A binder for the putative ribosomal N-acetyltransferase YdaF, a bacterial protein, faced a site of mixed chemistry. Aromatic and aliphatic side chains, which are favorably buried, lay among charged groups, which are costly to strip of water unless they find partners. The problem was to cover the former without stranding the latter.

Target sequence: MVQWRKIQESDLEMIMNWRMRPDITRVMFTDPVLTLDGQREWFRRIQTDPTQKHWITMVHDKPVGIASLVGIDYQNLCCKSGGYIAERQDRDFGTVIAQETGLLTAAFDILKLNRIQAEVMSNNQRVAKMLVLNGYTQEGVLRKAVYKNGEYFDVIVCSMLKEEWAAGKTRFKYNKLEIEL

Starting binder sequence: GSFFYVWQDDIEDLEEFLKSAEKIIKELKKIKKNSGDFDEETKKEIKEILKYFLKINKELKKEIKEE

A model of the two together, with the target as the first chain:
């Protein structure tokens, strides 16, 4: 059973360590050097910022990852999604699909947005392929949009619209997900 | 700082990922086989869910072949 819950202050050290894992940072836009005090400041900011939502993904009461909607734009009704499953042994197909289902449900059914966007680095193309298989449309490639560690990466841009979610929603019913707002 | 979240699927062993998908498909086929007493809307939903997972499984097998 996959559930989402809000981030608690007691999660911050775990989240900090997750985000600095080499296999996580390799496919993210930045390679941060995080501190616990920095995480506490981030935690304080997100408590009152309506443009971002973050959840801990739980499997059988084990925290396994983080899922987020960011850049939530209430005028244009759009957002960007992101997330990861931290440890390799937790990255099974059912959990991956449940996390994606949760992001779509939160954006379209709960927040009533019109568009969700995913931005995928070119060294992580399997995620872009999975998004398309889940009903996203690849809109383009932002050439050399990210520079890190002496190398440029392209960014693959995928999106899904509210009407596409509504039309394809039944295929996601297998993965029941409880979300705290 | 600016902070982008990217949905990550860092699969070191696509075969292990495929095994977990095949387990779900096996469960769905069992549910479909035992669905005779379900109403028609529920039977239709089970068929749609199974069709979706079969499509994903086919694409995962294709990814393994291309690796």
């Amino acid at each position: 059973m996959v559930q989402w819950r809000k981030i608690q202050e007691s999660d911050l050290e775990m989240i900090m360590n997750w985000r600095m894992r080499p296999d996580i940072t390799r496919v993210m836009f930045t390679d941060p050097v995080l501190t616990l005090d920095g995480q506490r400041e981030w935690f304080r900011r997100i408590q009152t910022d309506p443009t971002q939502k973050h959840w801990i993904t739980m499997v059988h009461d084990k925290p396994v990852g983080i899922a987020s909607l960011v850049g939530i734009d209430y005028q244009n009704l759009c957002c960007k999604s992101g997330g990861y499953i931290a440890e390799r042994q937790d990255r099974d197909f059912g959990t991956v699909i449940a996390q994606e289902t949760g992001l779509l449900t939160a954006a379209f059914d709960i927040l009533k947005l019109n568009r969700i966007q995913a931005e995928v680095m070119s060294n992580n193309q399997r995620v872009a392929k999975m998004l398309v298989l889940n009903g996203y449309t690849q809109e383009g490639v932002l050439r050399k949009a990210v520079y890190k560690n002496g190398e440029y990466f392209d960014v693959i841009v995928c999106s899904m619209l509210k009407e596409e979610w509504a039309a394809g929603k039944t295929r996601f019913k297998y993965n029941k997900l409880e979300i705290e707002l | 700082g600016s902070f982008f979240y990217v949905w990550q699927d860092d699969i070191e062993d696509l075969e292990e990922f495929l095994k977990s998908a095949e387990k779900i498909i096996k469960e769905l086929k069992k549910i479909k086989k035992n669905s005779g007493d379900f109403d028609e809307e529920t039977k239709k939903e089970i068929k749609e869910i199974l069709k979706y997972f079969l499509k994903i499984n086919k694409e995962l097998k294709k990814e393994i072949k291309e690796e």

The binder had 67 residues, forming an N-terminal loop and two helices. All structures, and all judgments of whether binding rose, fell or held, were computed rather than measured. Each step mutated the reference, meaning the best design so far, and was compared with it.

## Step 1: D9Y/E63Q

In simulations of the complex, D9Y/E63Q was predicted to bind about as favorably as the reference, which was retained. In the binder's loop, Y9 covered target R126, V127 and M130, where D9 had found no steady partner. In helix 2, neutral Q63 lost the salt bridge to target K129. Gain and loss may have cancelled.

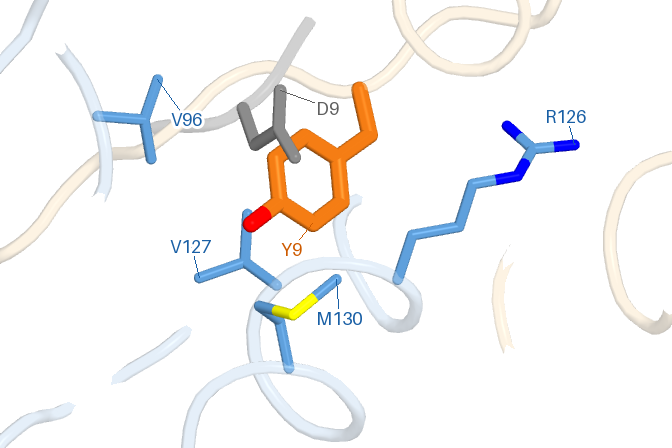
D9Y beside target R126, V127 and M130, with the old side chain gray, the new one orange and target residues blue. These views use one predicted model apiece and draw its polar contacts as dashes; a bond that most other predictions lack is treated as absent in the text.

## Step 2: A21N/E27D

With A21N/E27D, engagement was predicted to be impaired, and the pair was dropped. In helix 1, A21 had rested against target F93 and E27 had hydrogen-bonded to target Y174. The variant could not be placed reliably, but a polar amide may have suited the phenyl ring poorly, or aspartate may have fallen short.

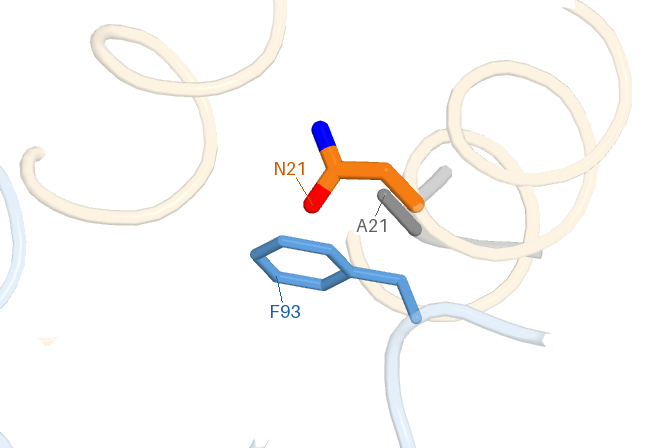
A21N beside target F93.

## Step 3: V6H/D9T

Put simply, V6H/D9T was expected to stick much as before, so the reference stood. Unlike the loosely touching V6, H6 met target F29 and formed a backbone hydrogen bond with target G83, while T9 only brushed the surface. These loop contacts brought no evident benefit.

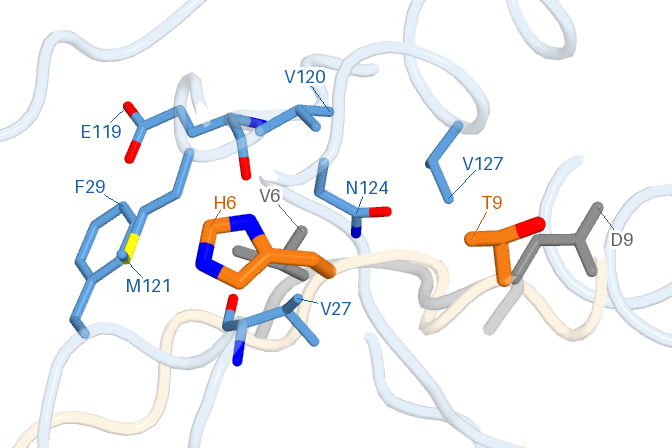
V6H/D9T near target V27, F29, N124 and V127.

## Step 4: F3Y/W7V

F3Y/W7V came out ahead in the predictions and became the reference. Y3 settled against target G82, where F3 had lacked steady contact, while V7 gave up most of tryptophan's hold on target V127. Binder D10 gained a salt bridge to target R88. The loop may have seated better, since glycine leaves room for a ring.

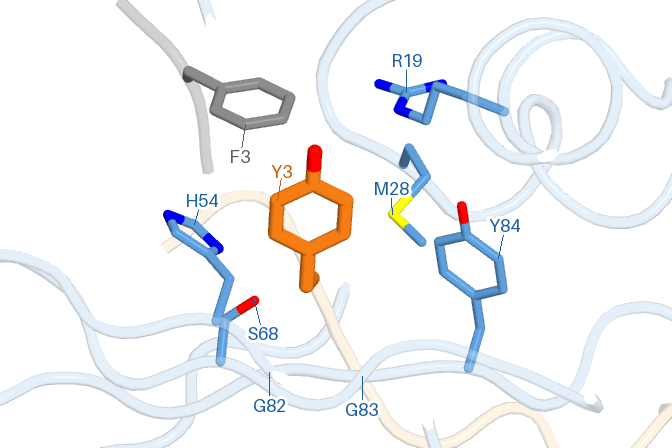
F3Y near target M28, G82 and G83, with the old binder laid onto the new pose.

## Step 5: F17L/E59N

The F17L/E59N variant was computed to bind far less favorably and was discarded. In helix 1, F17 had covered target D92, F93, V96 and M130; in helix 2, E59 had contacted target K129 and L133. No dependable pose emerged. Leucine may have underfilled the ring's place, although E59N could have shared the blame.

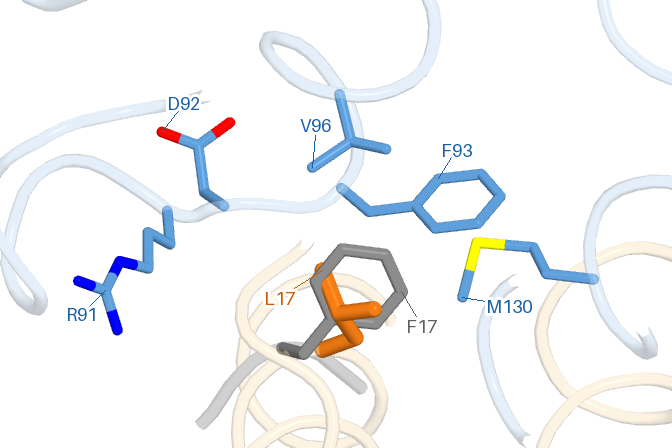
F17L among target D92, F93, V96 and M130.

## Step 6: E48D/F53M/I56R

Taking on E48D/F53M/I56R severely impaired predicted engagement, so the reference stayed. Along helix 2, E48 had touched target T170, F53 target F93 and Y174, and I56 target F93, M130 and L133. The new geometry was uncertain, but removing a ring and driving a charge into this nonpolar patch were both plausible costs.

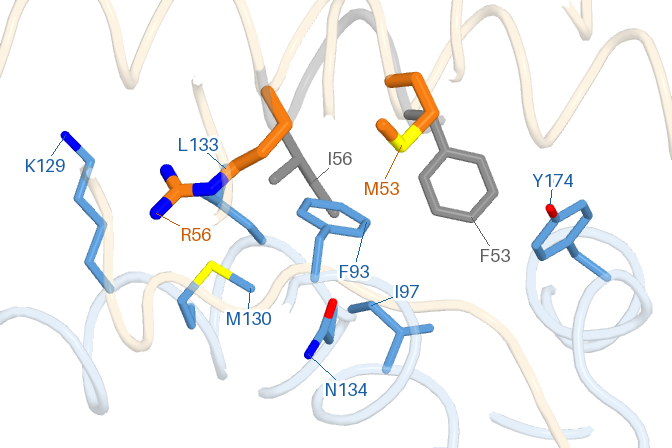
I56R and F53M near target F93, M130, L133 and Y174, with the variant laid onto the earlier pose.

## Step 7: F4Y/F17L/A21I

F4Y/F17L/A21I was expected to stick far less tightly and was set aside. Binder F4 had shared a backbone hydrogen bond with target G83, while F17 and A21 had both met target F93. The variant had no trustworthy placement. F17L had now appeared in two large setbacks, making it a suspect.

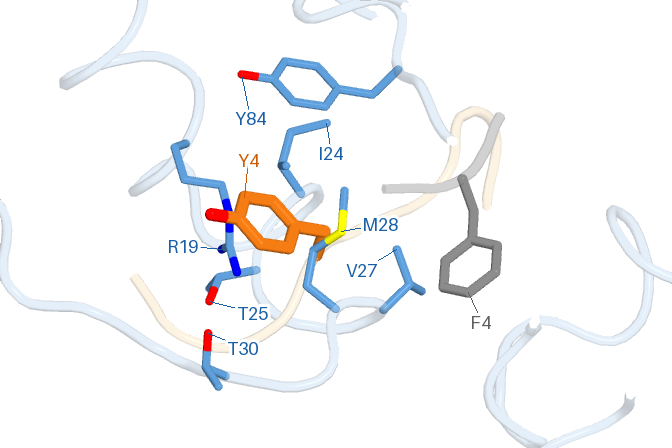
F4Y near target V27, M28 and Y84, with the variant laid onto the earlier pose.

## Step 8: V6Y/E45I

V6Y/E45I finished far ahead in the predictions and became the reference. Where V6 had skimmed the surface, Y6 lay against target I24, V27 and R91. In helix 2, I45 traded glutamate's salt bridge with target K173 for packing on that residue, keeping contact with target T170. Lysine and arginine have nonpolar stems, so both mutations may have helped by burying more surface.

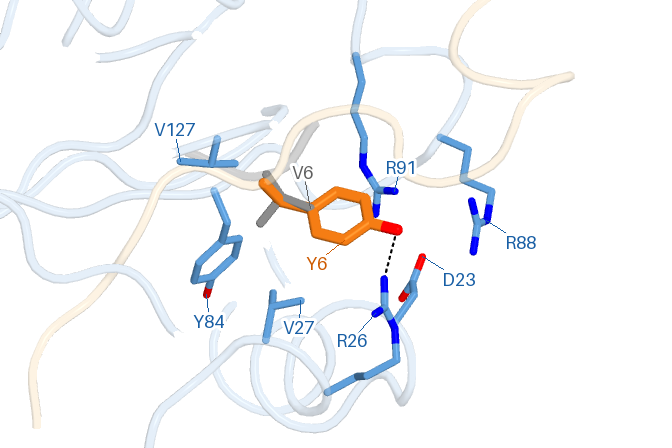
V6Y among target R26, V27, Y84 and R91.

## Step 9: F4N/F17W

In simulations, F4N/F17W was predicted to bind far less favorably and was rejected. Binder F4 had only grazed the target, whereas F17 had pressed on target D92, F93 and V96. No credible pose remained. Variants with either a smaller or a larger residue at binder position 17 had now suffered, suggesting a close fit to phenylalanine, though it was never mutated alone.

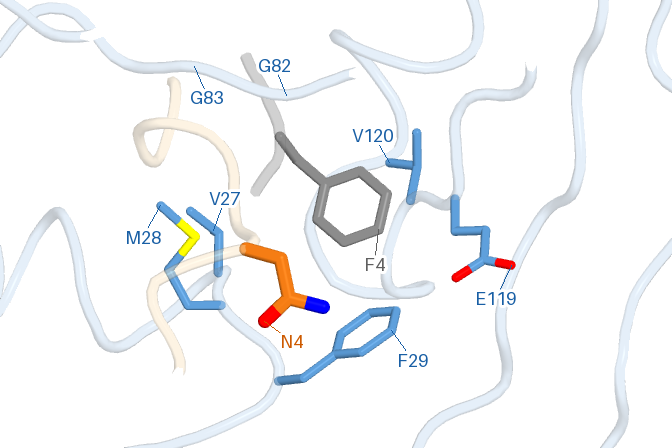
F4N near target V27, M28 and G83, with the variant laid onto the earlier pose.

## Step 10: Y5L/A21L/I31K

With Y5L/A21L/I31K, predicted engagement was enhanced, and all three were carried forward. L5 lost tyrosine's hydrogen bonds to target G83, Q99 and E100 and touched only lightly. In helix 1, L21 kept alanine's contact with target F93, and K31 reached target L181, where I31 had had no steady partner. Leucine may have covered F93 better, but the contacts did not clearly explain the gain.

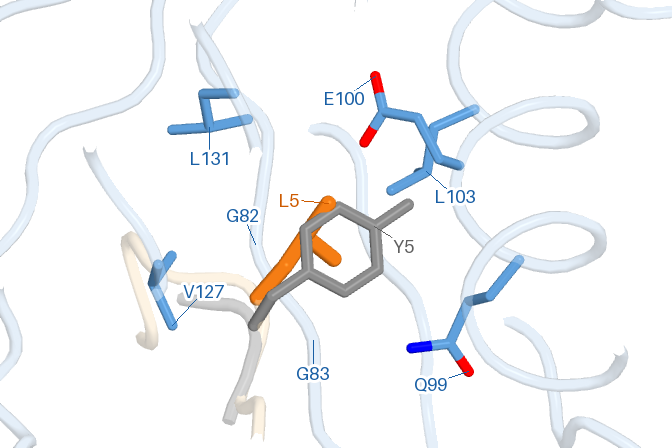
Y5L near target G83, Q99, E100 and L103.

## Step 11: F4A/Y6I

F4A/Y6I was expected to stick about as before and was not kept. Like F4, A4 made only glancing contact. I6 held target V27 and added target I24, but lost tyrosine's contact with target R91. Apparently neither loop position strictly required a ring.

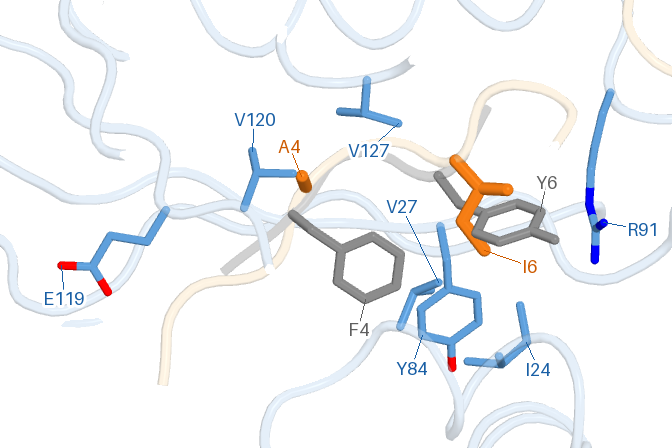
Y6I and F4A near target I24, V27, R91 and V127.

## Step 12: I49T/Y52H

I49T/Y52H came out ahead computationally and became the reference. In helix 2, T49 kept isoleucine's contact with target Y174 and added a hydrogen bond to the target's R171 backbone. H52 lost tyrosine's contact with target I97 but kept those with N134, R171 and F172, and hydrogen-bonded to the target's L133 backbone. Compact polar side chains seemed to suit this edge, where backbone partners were available.

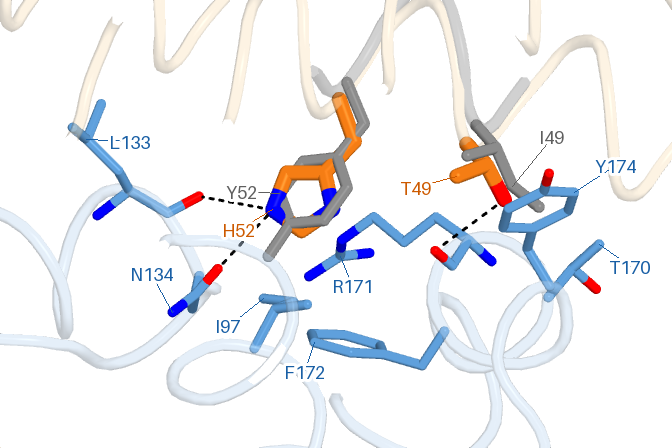
Y52H and I49T near target L133, N134, R171 and Y174.

## Step 13: I45V/H52Q/K55G

The I45V/H52Q/K55G variant was predicted to bind less favorably and was dropped. V45 lost target Y174 while reaching L177. Q52 still hydrogen-bonded to target N134 but lost the L133 backbone and F172. G55 gave up lysine's packing on target L133. Thinner packing, or glycine's tendency to destabilize helices, could explain the decline.

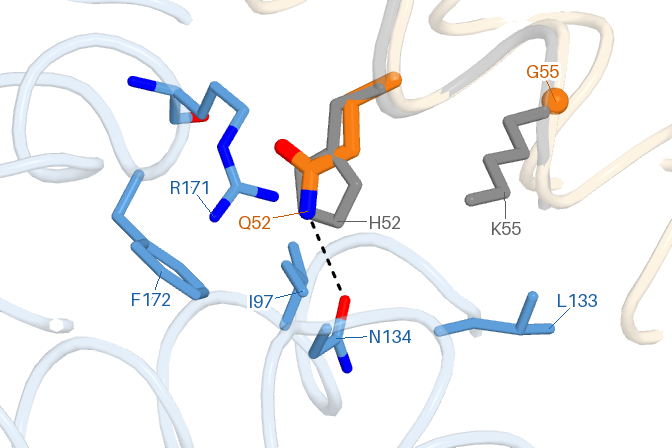
H52Q and K55G near target L133, N134 and F172.

## Step 14: L5G/D13E

With L5G/D13E, engagement was predicted to be preserved, and the reference stood. L5, by now resting on target Q99, E100 and L103, gave way to a glycine whose backbone hydrogen-bonded to target R91. In helix 1, E13 shifted aspartate's salt bridge from target R88 to R91. The loop appeared able to rearrange at little net cost.

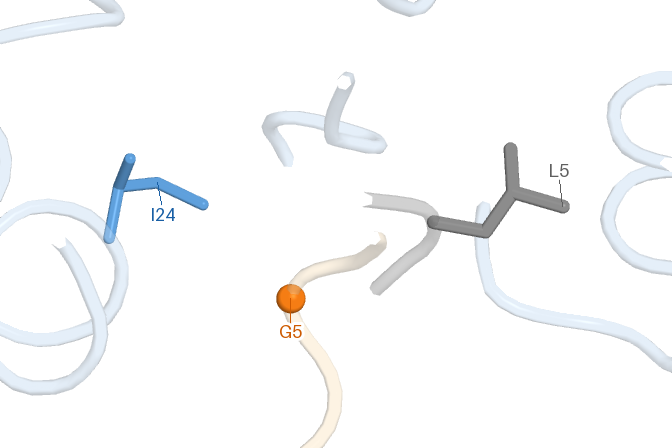
L5G near target I24, with the old binder laid onto the new pose.

## Step 15: D13E/I46V

Put simply, D13E/I46V was expected to stick about as tightly, and was not adopted. E13 lay against target R88 without aspartate's salt bridge, so that pairing seemed dispensable. Neither residue at position 46 in helix 2 steadily touched the target.

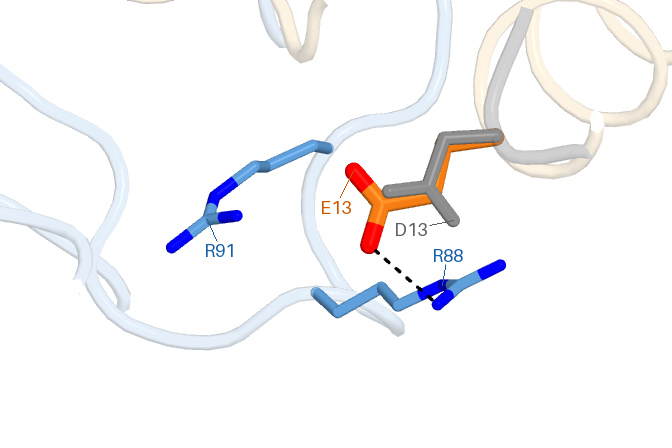
D13E beside target R88 and R91.

## Step 16: D10N/L14Y/K31M

D10N/L14Y/K31M fell behind in the predictions and was discarded. N10 remained peripheral, Y14 met target R126 as leucine had, and M31, like lysine, only brushed target Y174. These similar contacts explained little, though binder S2, V7 and F17 lost packing on target F29, R126 and M130, respectively.

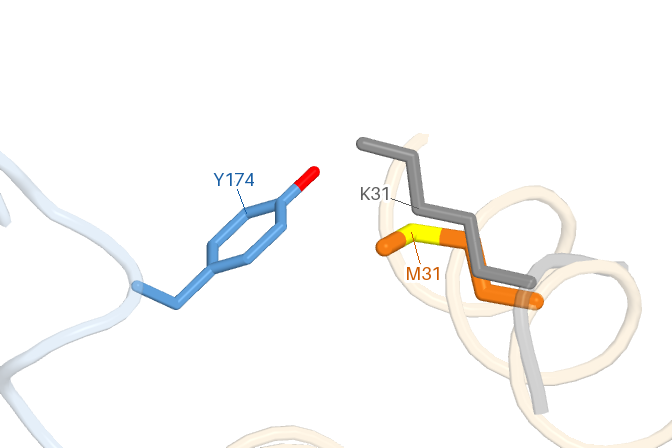
K31M beside target Y174.

## Step 17: S2G/D13L/I56V

In simulations, S2G/D13L/I56V was predicted to bind less favorably, so the reference remained. G2 loosened serine's contact with target F29, L13 could touch target R88 but not pair with its charge, and the shorter V56 no longer reached target F93. Binder H52 also lost its hydrogen bond to target L133. Underfilling the nonpolar patch was one plausible cause.

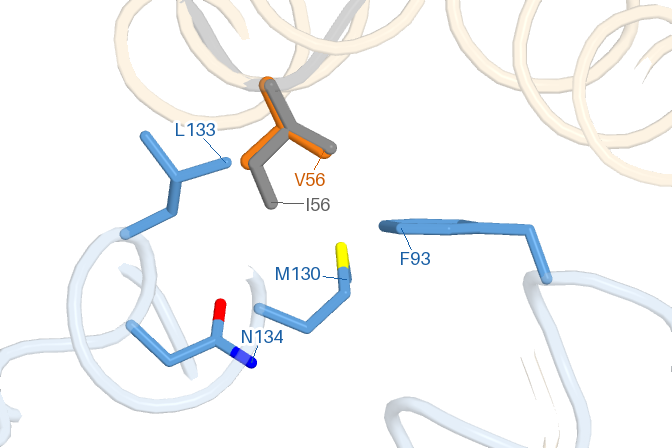
I56V among target F93, M130 and L133.

## The resulting design

The best design was that of step 12, carrying F3Y/Y5L/V6Y/W7V/A21L/I31K/E45I/I49T/Y52H. Its interface was modelled with confidence, and it was predicted to bind far better than the start.

Final binder sequence: GSYFLYVQDDIEDLEEFLKSLEKIIKELKKKKKNSGDFDEETKKIIKETLKHFLKINKELKKEIKEE

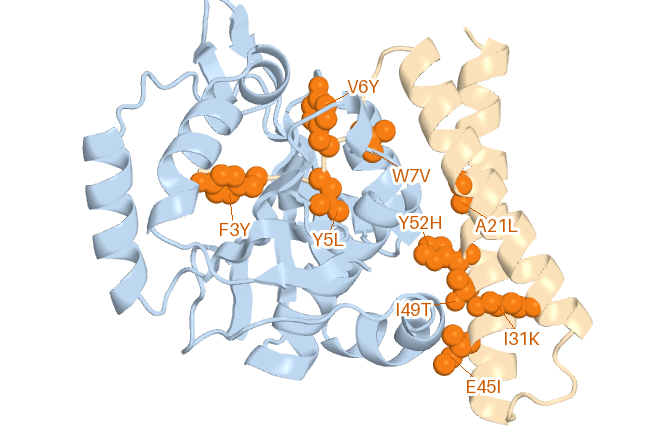
The final complex, with the target pale blue, the binder pale orange and side chains differing from the start as orange spheres.

Mutations always came in groups, so preferences at single positions remained inferences. The predictions favored a nonpolar core around target F93, built from binder F17, L21, F53 and I56. Beside it, they favored isoleucine at binder position 45 against target T170, K173 and Y174, with compact hydrogen-bonding residues, T49 and H52, facing the target's R171 backbone, L133 backbone and N134.

In the binder's loop, they favored Y3 against target G82 and a sizeable hydrophobic residue, tyrosine or isoleucine, at position 6 against target V27. Individual salt bridges appeared more negotiable. The changes to avoid, on these predictions, were replacing binder F17, putting polar or charged groups against target F93, and trimming the contacting side chains of helix 2 without supplying a new interaction.